Student: What is the target, and where does the binder sit?

Tutor: It is a DUF4387 domain-containing protein from Hippea, possibly just one domain. The site is a largely helical, highly charged surface with adjoining loop and strand residues. All structures and binding outcomes here are computed, not measured.

Student: The target sequence is: MRLKEAVKVLRSKNAGVWHITIDIVFKSEELYERAKLRLNRDFFKKLYKREDLMYFECDGINTLKVSFLRDASAGSLSDTDCLGANFYIPLLDVEI

The starting antibody Fv, numbered sequentially along each chain, is: VH: QVQLVESGGVVVQPGGSLRLSCAASGFTFSSYLMHWVRQAPGKGLEWVSLIFKVGGDTHYSDSVKGRFTISRDNSKNSLYLQMNSLRTEDTALYYCAKMGRDDSGSYYLDAWGQGTLVTVSS VL: QSVLTQPPSASGTPGQRVTISCSGSSAFLFYSPINWYQHLPGTAPKLLIYSDDKRPSGVPDRFSGSKSGTSASLAISGLQSEDEADYYCAAIGESGGGVFGGGTKLTVL

In silico complex, binder last:
Amino acid sequence: MRLKEAVKVLRSKNAGVWHITIDIVFKSEELYERAKLRLNRDFFKKLYKREDLMYFECDGINTLKVSFLRDASAGSLSDTDCLGANFYIPLLDVEI
Amino acid sequence: QVQLVESGGVVVQPGGSLRLSCAASGFTFSSYLMHWVRQAPGKGLEWVSLIFKVGGDTHYSDSVKGRFTISRDNSKNSLYLQMNSLRTEDTALYYCAKMGRDDSGSYYLDAWGQGTLVTVSS
Amino acid sequence: QSVLTQPPSASGTPGQRVTISCSGSSAFLFYSPINWYQHLPGTAPKLLIYSDDKRPSGVPDRFSGSKSGTSASLAISGLQSEDEADYYCAAIGESGGGVFGGGTKLTVL
């Protein structure tokens, strides 16, 4: 199944000027555990091409959290997404 | 010490049915995903099926989908494989395997049983 | 479906270094951690390498794993006669099922 079918929240936002946070909240514990078969720290590092990517498993709330440095600071001239709201898009069609 | 002991492998005719069992000990069985893996004579390892910790999320290889059913009884520390509509190509040594996980979130089969031999022949 | 391909055989003499390859599509290998299993005839398979390059407790450091591009590799340095076995690369497939390579029979001459 596609990841977007398994989640109730999949969104990204700025974390300060230099970071993005992505929240992945699953519809159930079963879907959360299923997703972790494929999704791990290394998967996200490779998907987002970030060696400094932070990855957290929040088991009590069926949530994966990812955070990393932006390519451009929020609101700078090179910034094509000043709210950090579109960084979740590569995850939509990931198979789990 | 983790132990997995398969049983139930016998000679059976094509079209027949058979149920394999795997008795688990030495770990909290209900906390782990479980697999069946088989090896046909002269062939390599082939993944058969996977079951999640609780209830009904199950996965099957295309070669067995619709014919085999994986199940577990966490109160008995037991894994099962119901095999229906058996074919000669299902002849193999069937292994039960425990799925471990590391801190980075990677999965692997960290403990295996000795296997039980299923022979499908007329 | 994702496929992992291994050479059917490999050989070496005691003390040598032997490498066993495992090939797949670059997208699959890039995203999927590769595990290696040792299978001695008449015994249960044994986890040898997990997560591309990590060794479980009790596995000698002469066994090592690596992954690059379209290929993963198991290397055995200081080859010993007891290393004669079948070796399998494996991964979790994109839809959550298991994937094994075809296996490599290692002969120690």

The first candidate changes heavy-chain S to D at position 104, in CDR-H3, where serine grazes target N40 and R41. Assess whether this damages binding.

Tutor: It doesn't; predicted binding is stable, so the start remains the running best. Aspartate rests against R41 and their backbones hydrogen-bond, but light-chain E94 loses its salt bridge to target R38, perhaps offsetting the gain.

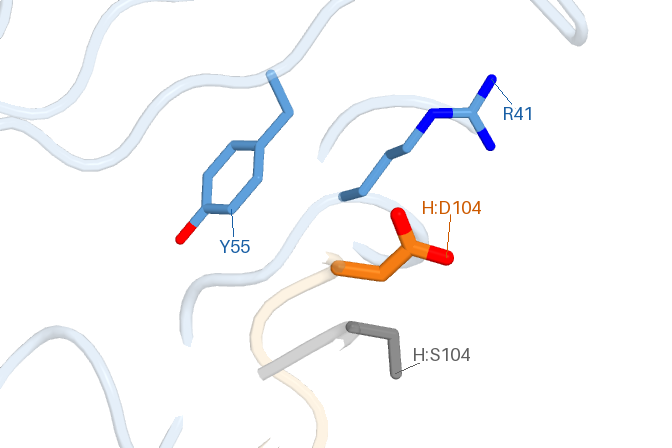
Heavy-chain S to D at position 104 near target R41 and Y55, with the old side chain gray, the new orange and target residues blue. Throughout, dashed lines are the polar contacts of just the one model drawn; only those that persist from model to model count as bonds in the text.

Student: Light-chain Y31, in CDR-L1, lies against target F43. Should Y to K at position 31 be avoided?

Tutor: Not necessarily; it's predicted to be neutral, and the running best stays. Lysine only brushes target R38, suggesting that the aromatic contact is dispensable.

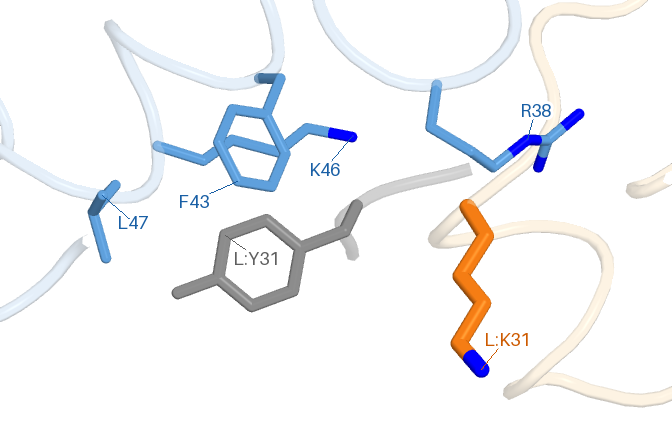
Light-chain Y to K at position 31, with target R38, F43, K46 and L47.

Student: Does light-chain Y to A at position 31, replacing that same ring beside target F43, leave binding intact?

Tutor: No, it impairs predicted binding and is dropped. No reliable pose emerges. Since lysine is tolerated, alanine may simply be too short.

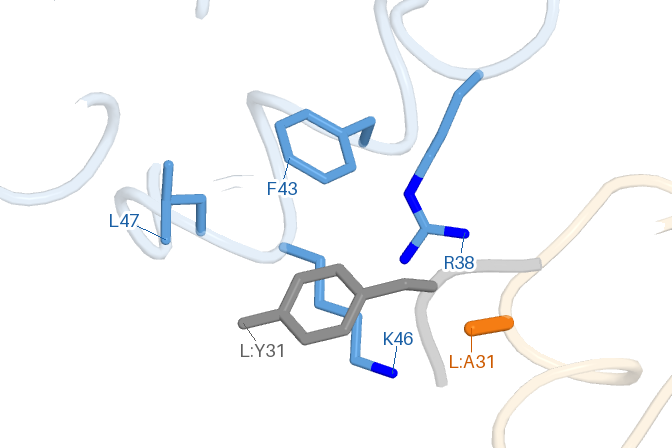
Light-chain Y to A at position 31, with target R38, F43, K46 and L47.

Student: Heavy-chain F52, in CDR-H2, covers target E33, R34 and L37, while light-chain E94, in CDR-L3, pairs with R38. Would you expect F to L at position 52 with E to Q at position 94 to loosen the hold?

Tutor: No, the modelled hold tightens greatly, making this the running best. Leucine keeps E33 and R34, glutamine just reaches R38, and heavy-chain L50 and K53 settle against L37 and E33 respectively. The smaller leucine may let the loop seat better, but neither mutation can be credited alone.

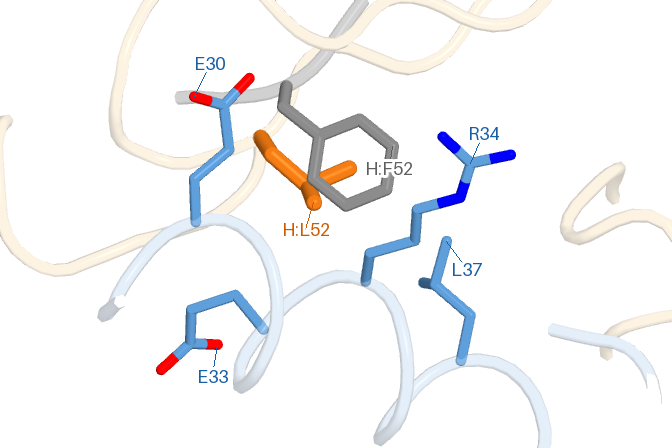
Heavy-chain F to L at position 52, with target E30, E33, R34 and L37.

Student: Heavy-chain L33, in CDR-H1, skims target E33 and L37, and heavy-chain Y107, in CDR-H3, leans on L37. Is the interaction likely to be reinforced by L to R at position 33 with Y to F at position 107?

Tutor: No, it is predicted to be badly undermined, so both are discarded. There is no trustworthy pose. A charge beside nonpolar L37 or the missing hydroxyl could be responsible.

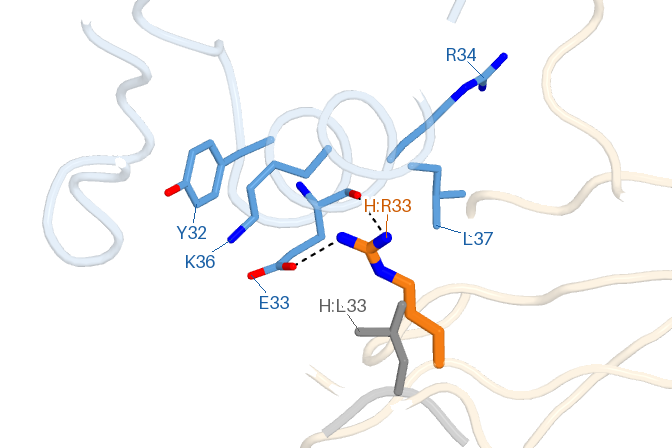
Heavy-chain L to R at position 33, with target Y32, E33, R34, K36 and L37.

Student: In the running best, heavy-chain S104 touches target R41 and bonds to its backbone, and light-chain Y31 rests on target K46. Assess whether S to G at position 104 with Y to E at position 31 damages binding.

Tutor: It doesn't; predicted binding improves, and both are carried forward. Glycine keeps the backbone hydrogen bond, which needs no side chain, and glutamate forms a salt bridge with K46. That charge pairing may help, though the mutations' effects are not separated.

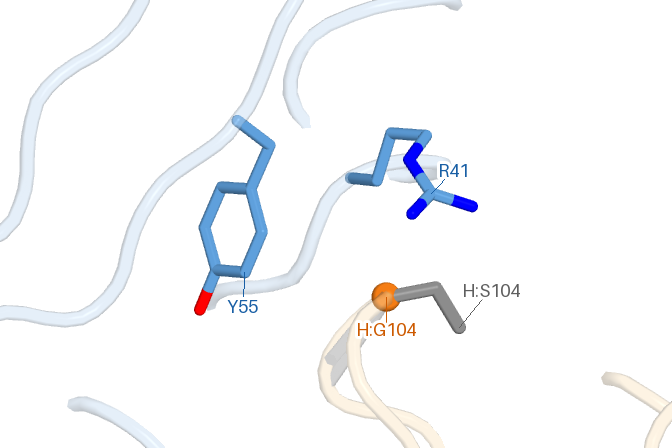
Heavy-chain S to G at position 104, with target R41 and Y55.

Student: Heavy-chain S106, in CDR-H3, hardly meets target N40 and D42. Should S to N at position 106 be avoided?

Tutor: No, it boosts predicted binding and joins the running best. Asparagine hydrogen-bonds to N40, and heavy-chain D103 gains a backbone hydrogen bond with target R41. The longer amide probably bridges a gap that serine cannot.

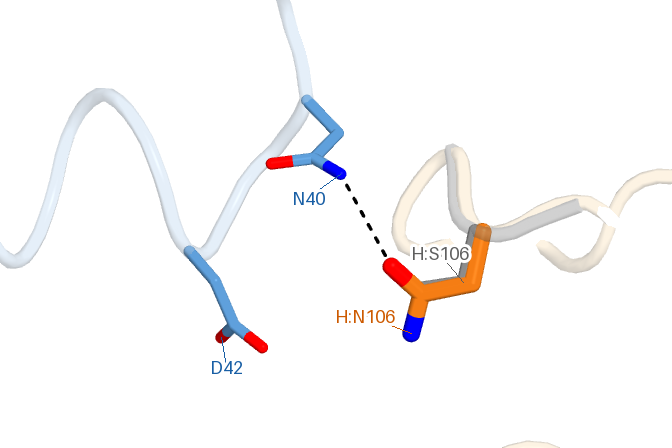
Heavy-chain S to N at position 106, with target N40 and D42.

Student: Heavy-chain R101, in CDR-H3, forms a salt bridge with target E57 and hydrogen-bonds to Y55 and the backbones of K36 and L39. Light-chain Q94 now lies against target R38. Does R to W at position 101 with Q to Y at position 94 leave binding intact?

Tutor: No, computed binding is severely impaired, and the candidate is set aside without a credible pose. Tryptophan cannot reproduce arginine's charge and fan of hydrogen bonds, a likely cause, although the tyrosine may contribute.

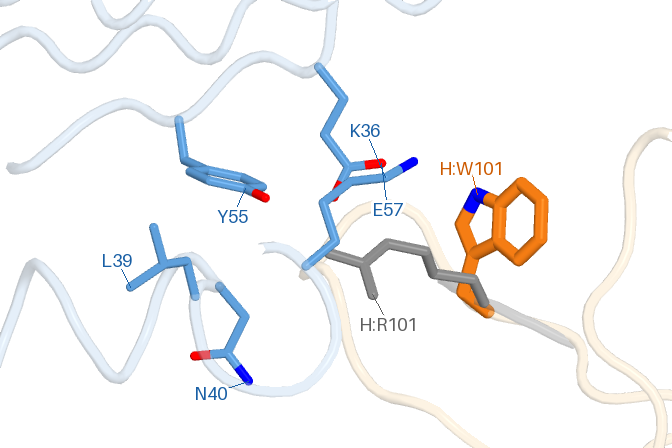
Heavy-chain R to W at position 101, overlaid on the earlier pose, with target K36, L39, N40, Y55 and E57.

Student: Heavy-chain R101 holds that network and Y107 contacts target L37. Would you expect R to F at position 101 with Y to F at position 107 to loosen the hold?

Tutor: Yes, it loosens sharply in the prediction, and neither is kept. Again the pose is unresolved. Losing arginine's polar network is a plausible explanation, though it is not isolated.

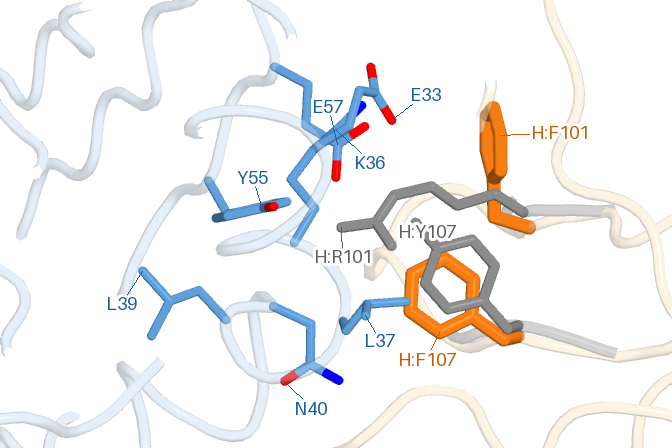
Heavy-chain R to F at position 101 and Y to F at position 107, overlaid on the earlier pose, with target E33, K36, L37, L39, N40, Y55 and E57.

Student: Heavy-chain L52 now spans target E33, R34 and L37, and heavy-chain D103, in CDR-H3, has a salt bridge and backbone hydrogen bond with R41. Is the interaction likely to be reinforced by L to N at position 52 with D to E at position 103?

Tutor: No, the prediction has it heavily undermined, so the running best stands. Asparagine makes no lasting contact, and glutamate only grazes target R41 and Y55. The former may be too polar, the latter too long, or both.

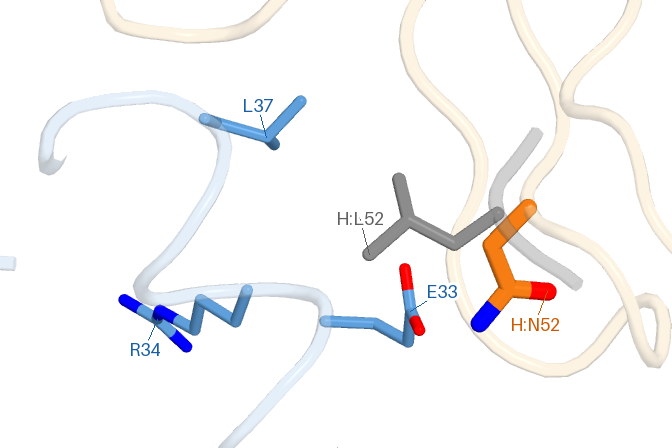
Heavy-chain L to N at position 52, with target E33, R34 and L37.

Student: Assess whether heavy-chain L to V at position 52, on that same E33, R34 and L37 patch, damages binding.

Tutor: It does; predicted binding suffers greatly, and leucine stays. Valine loses steady contact, while heavy-chain D103's backbone bond and light-chain Q94's contact with target R38 also disappear. Being nonpolar is apparently not enough without leucine's reach.

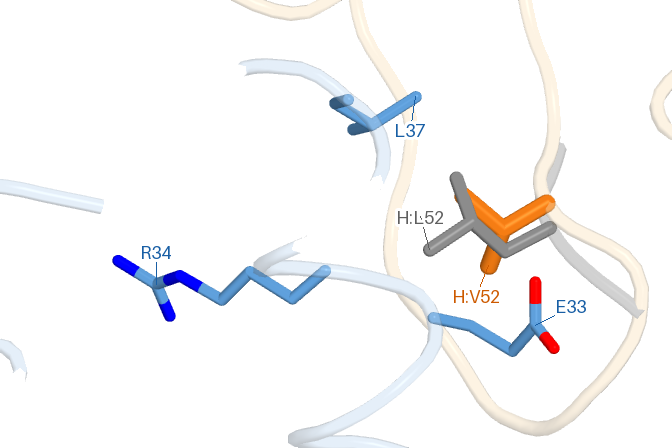
Heavy-chain L to V at position 52, with target E33, R34 and L37.

Student: Heavy-chain G104 bonds to target R41's backbone, and light-chain F30, in CDR-L1, lies on target K46 with a backbone hydrogen bond. Should G to Y at position 104 with F to G at position 30 be avoided?

Tutor: Not necessarily; the pair is computed to be neutral, though it isn't adopted. Tyrosine keeps the backbone bond and leans on R41, while glycine loses K46 and heavy-chain D103 releases R41. Gains and losses may cancel.

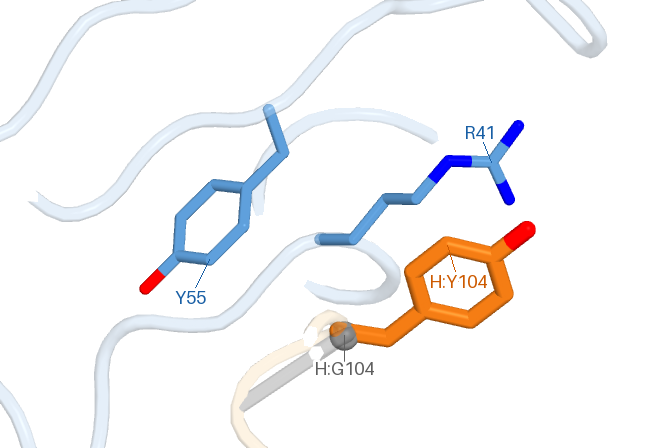
Heavy-chain G to Y at position 104, with target R41 and Y55.

Student: Heavy-chain L33 lightly touches target E33 and L37, as heavy-chain D57, in CDR-H2, does E30 and R34. Does L to F at position 33 with D to R at position 57 leave binding intact?

Tutor: No, modelled binding is much weaker, and both are rejected. Phenylalanine presses on E33 and L37, arginine lies against the like-charged R34, and heavy-chain L52 loses E33. Repulsion, crowding or both could explain it.

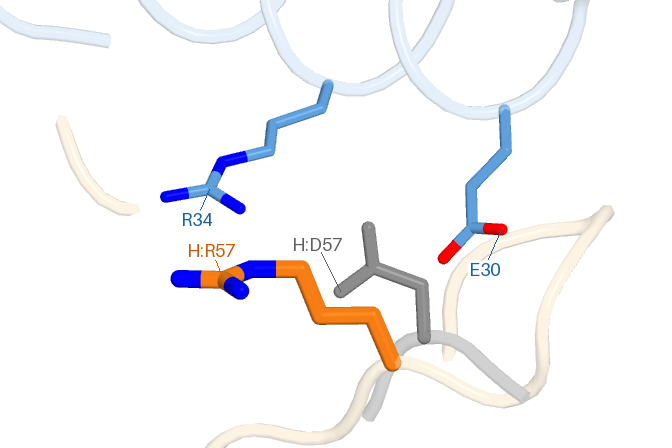
Heavy-chain D to R at position 57, with target E30 and R34.

Student: Heavy-chain L52 and Y107 both contact target L37, with L52 also covering E33 and R34. Would you expect L to V at position 52 with Y to I at position 107 to loosen the hold?

Tutor: Yes, the predicted hold loosens drastically, leaving the running best unchanged. No dependable pose forms. Valine alone is already costly, so isoleucine's effect is unclear.

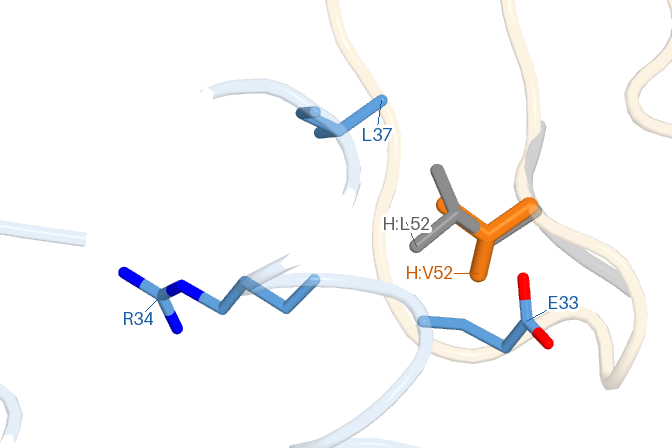
Heavy-chain L to V at position 52, overlaid on the earlier pose, with target E33, R34 and L37.

Student: Is the interaction likely to be reinforced by heavy-chain L to R at position 33 alone, where leucine skims target E33 and L37?

Tutor: No, it is predicted to be strongly undermined, and leucine stays. Arginine gains a salt bridge with E33 but approaches positive K36, and heavy-chain D103 loses its backbone bond to target R41. Bulk and repulsion may outweigh the new pairing.

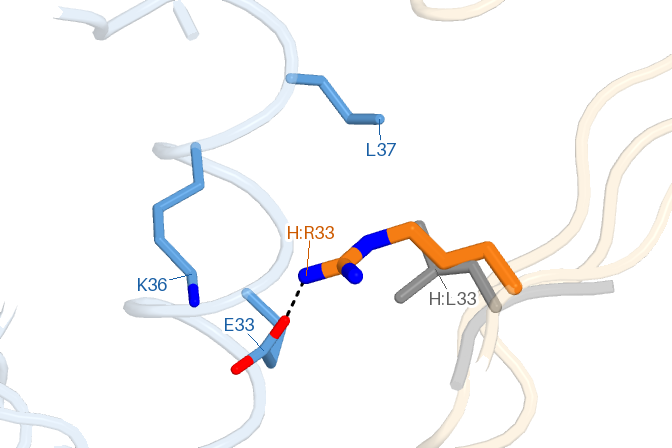
Heavy-chain L to R at position 33, with target E33, K36 and L37.

Student: Which design is best overall?

Tutor: The one with heavy-chain L52, G104 and N106 and light-chain E31 and Q94. It is predicted to bind far better than the start, with a confidently modelled interface.

Its sequence is: VH: QVQLVESGGVVVQPGGSLRLSCAASGFTFSSYLMHWVRQAPGKGLEWVSLILKVGGDTHYSDSVKGRFTISRDNSKNSLYLQMNSLRTEDTALYYCAKMGRDDGGNYYLDAWGQGTLVTVSS VL: QSVLTQPPSASGTPGQRVTISCSGSSAFLFESPINWYQHLPGTAPKLLIYSDDKRPSGVPDRFSGSKSGTSASLAISGLQSEDEADYYCAAIGQSGGGVFGGGTKLTVL

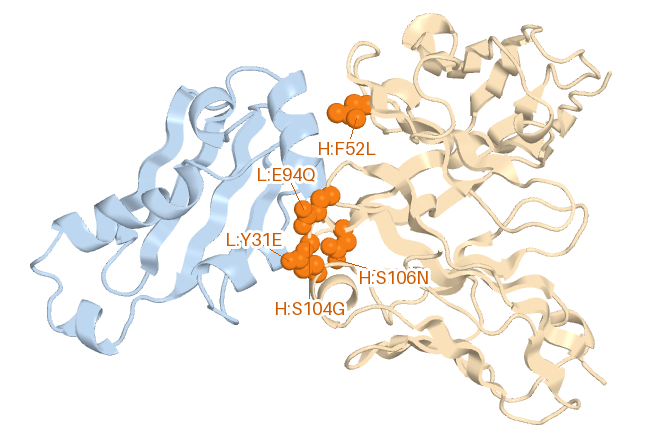
The final complex, with the target pale blue, the binder pale orange and side chains differing from the start as orange spheres.

Student: What does this target want from a binder?

Tutor: The predictions favor nonpolar cover of target L37 by heavy-chain L50, L52 and Y107, with heavy-chain K53 pairing with E33. They favor a polar CDR-H3: R101 for target E57, Y55 and nearby backbone, D103 for R41, and N106 for N40. Heavy-chain position 104 bonds through its backbone and accepts varied side chains. Light-chain F30 and Q94 meet target K46 and R38, and light-chain position 31 seems to prefer something longer than alanine, although E31's salt bridge does not persist in the final model.

In the heavy chain, the predictions argue against valine at 52 and arginine at 33. From paired mutations only, they also discourage aromatics at 101, asparagine at 52, glutamate at 103, phenylalanine at 33 and arginine at 57.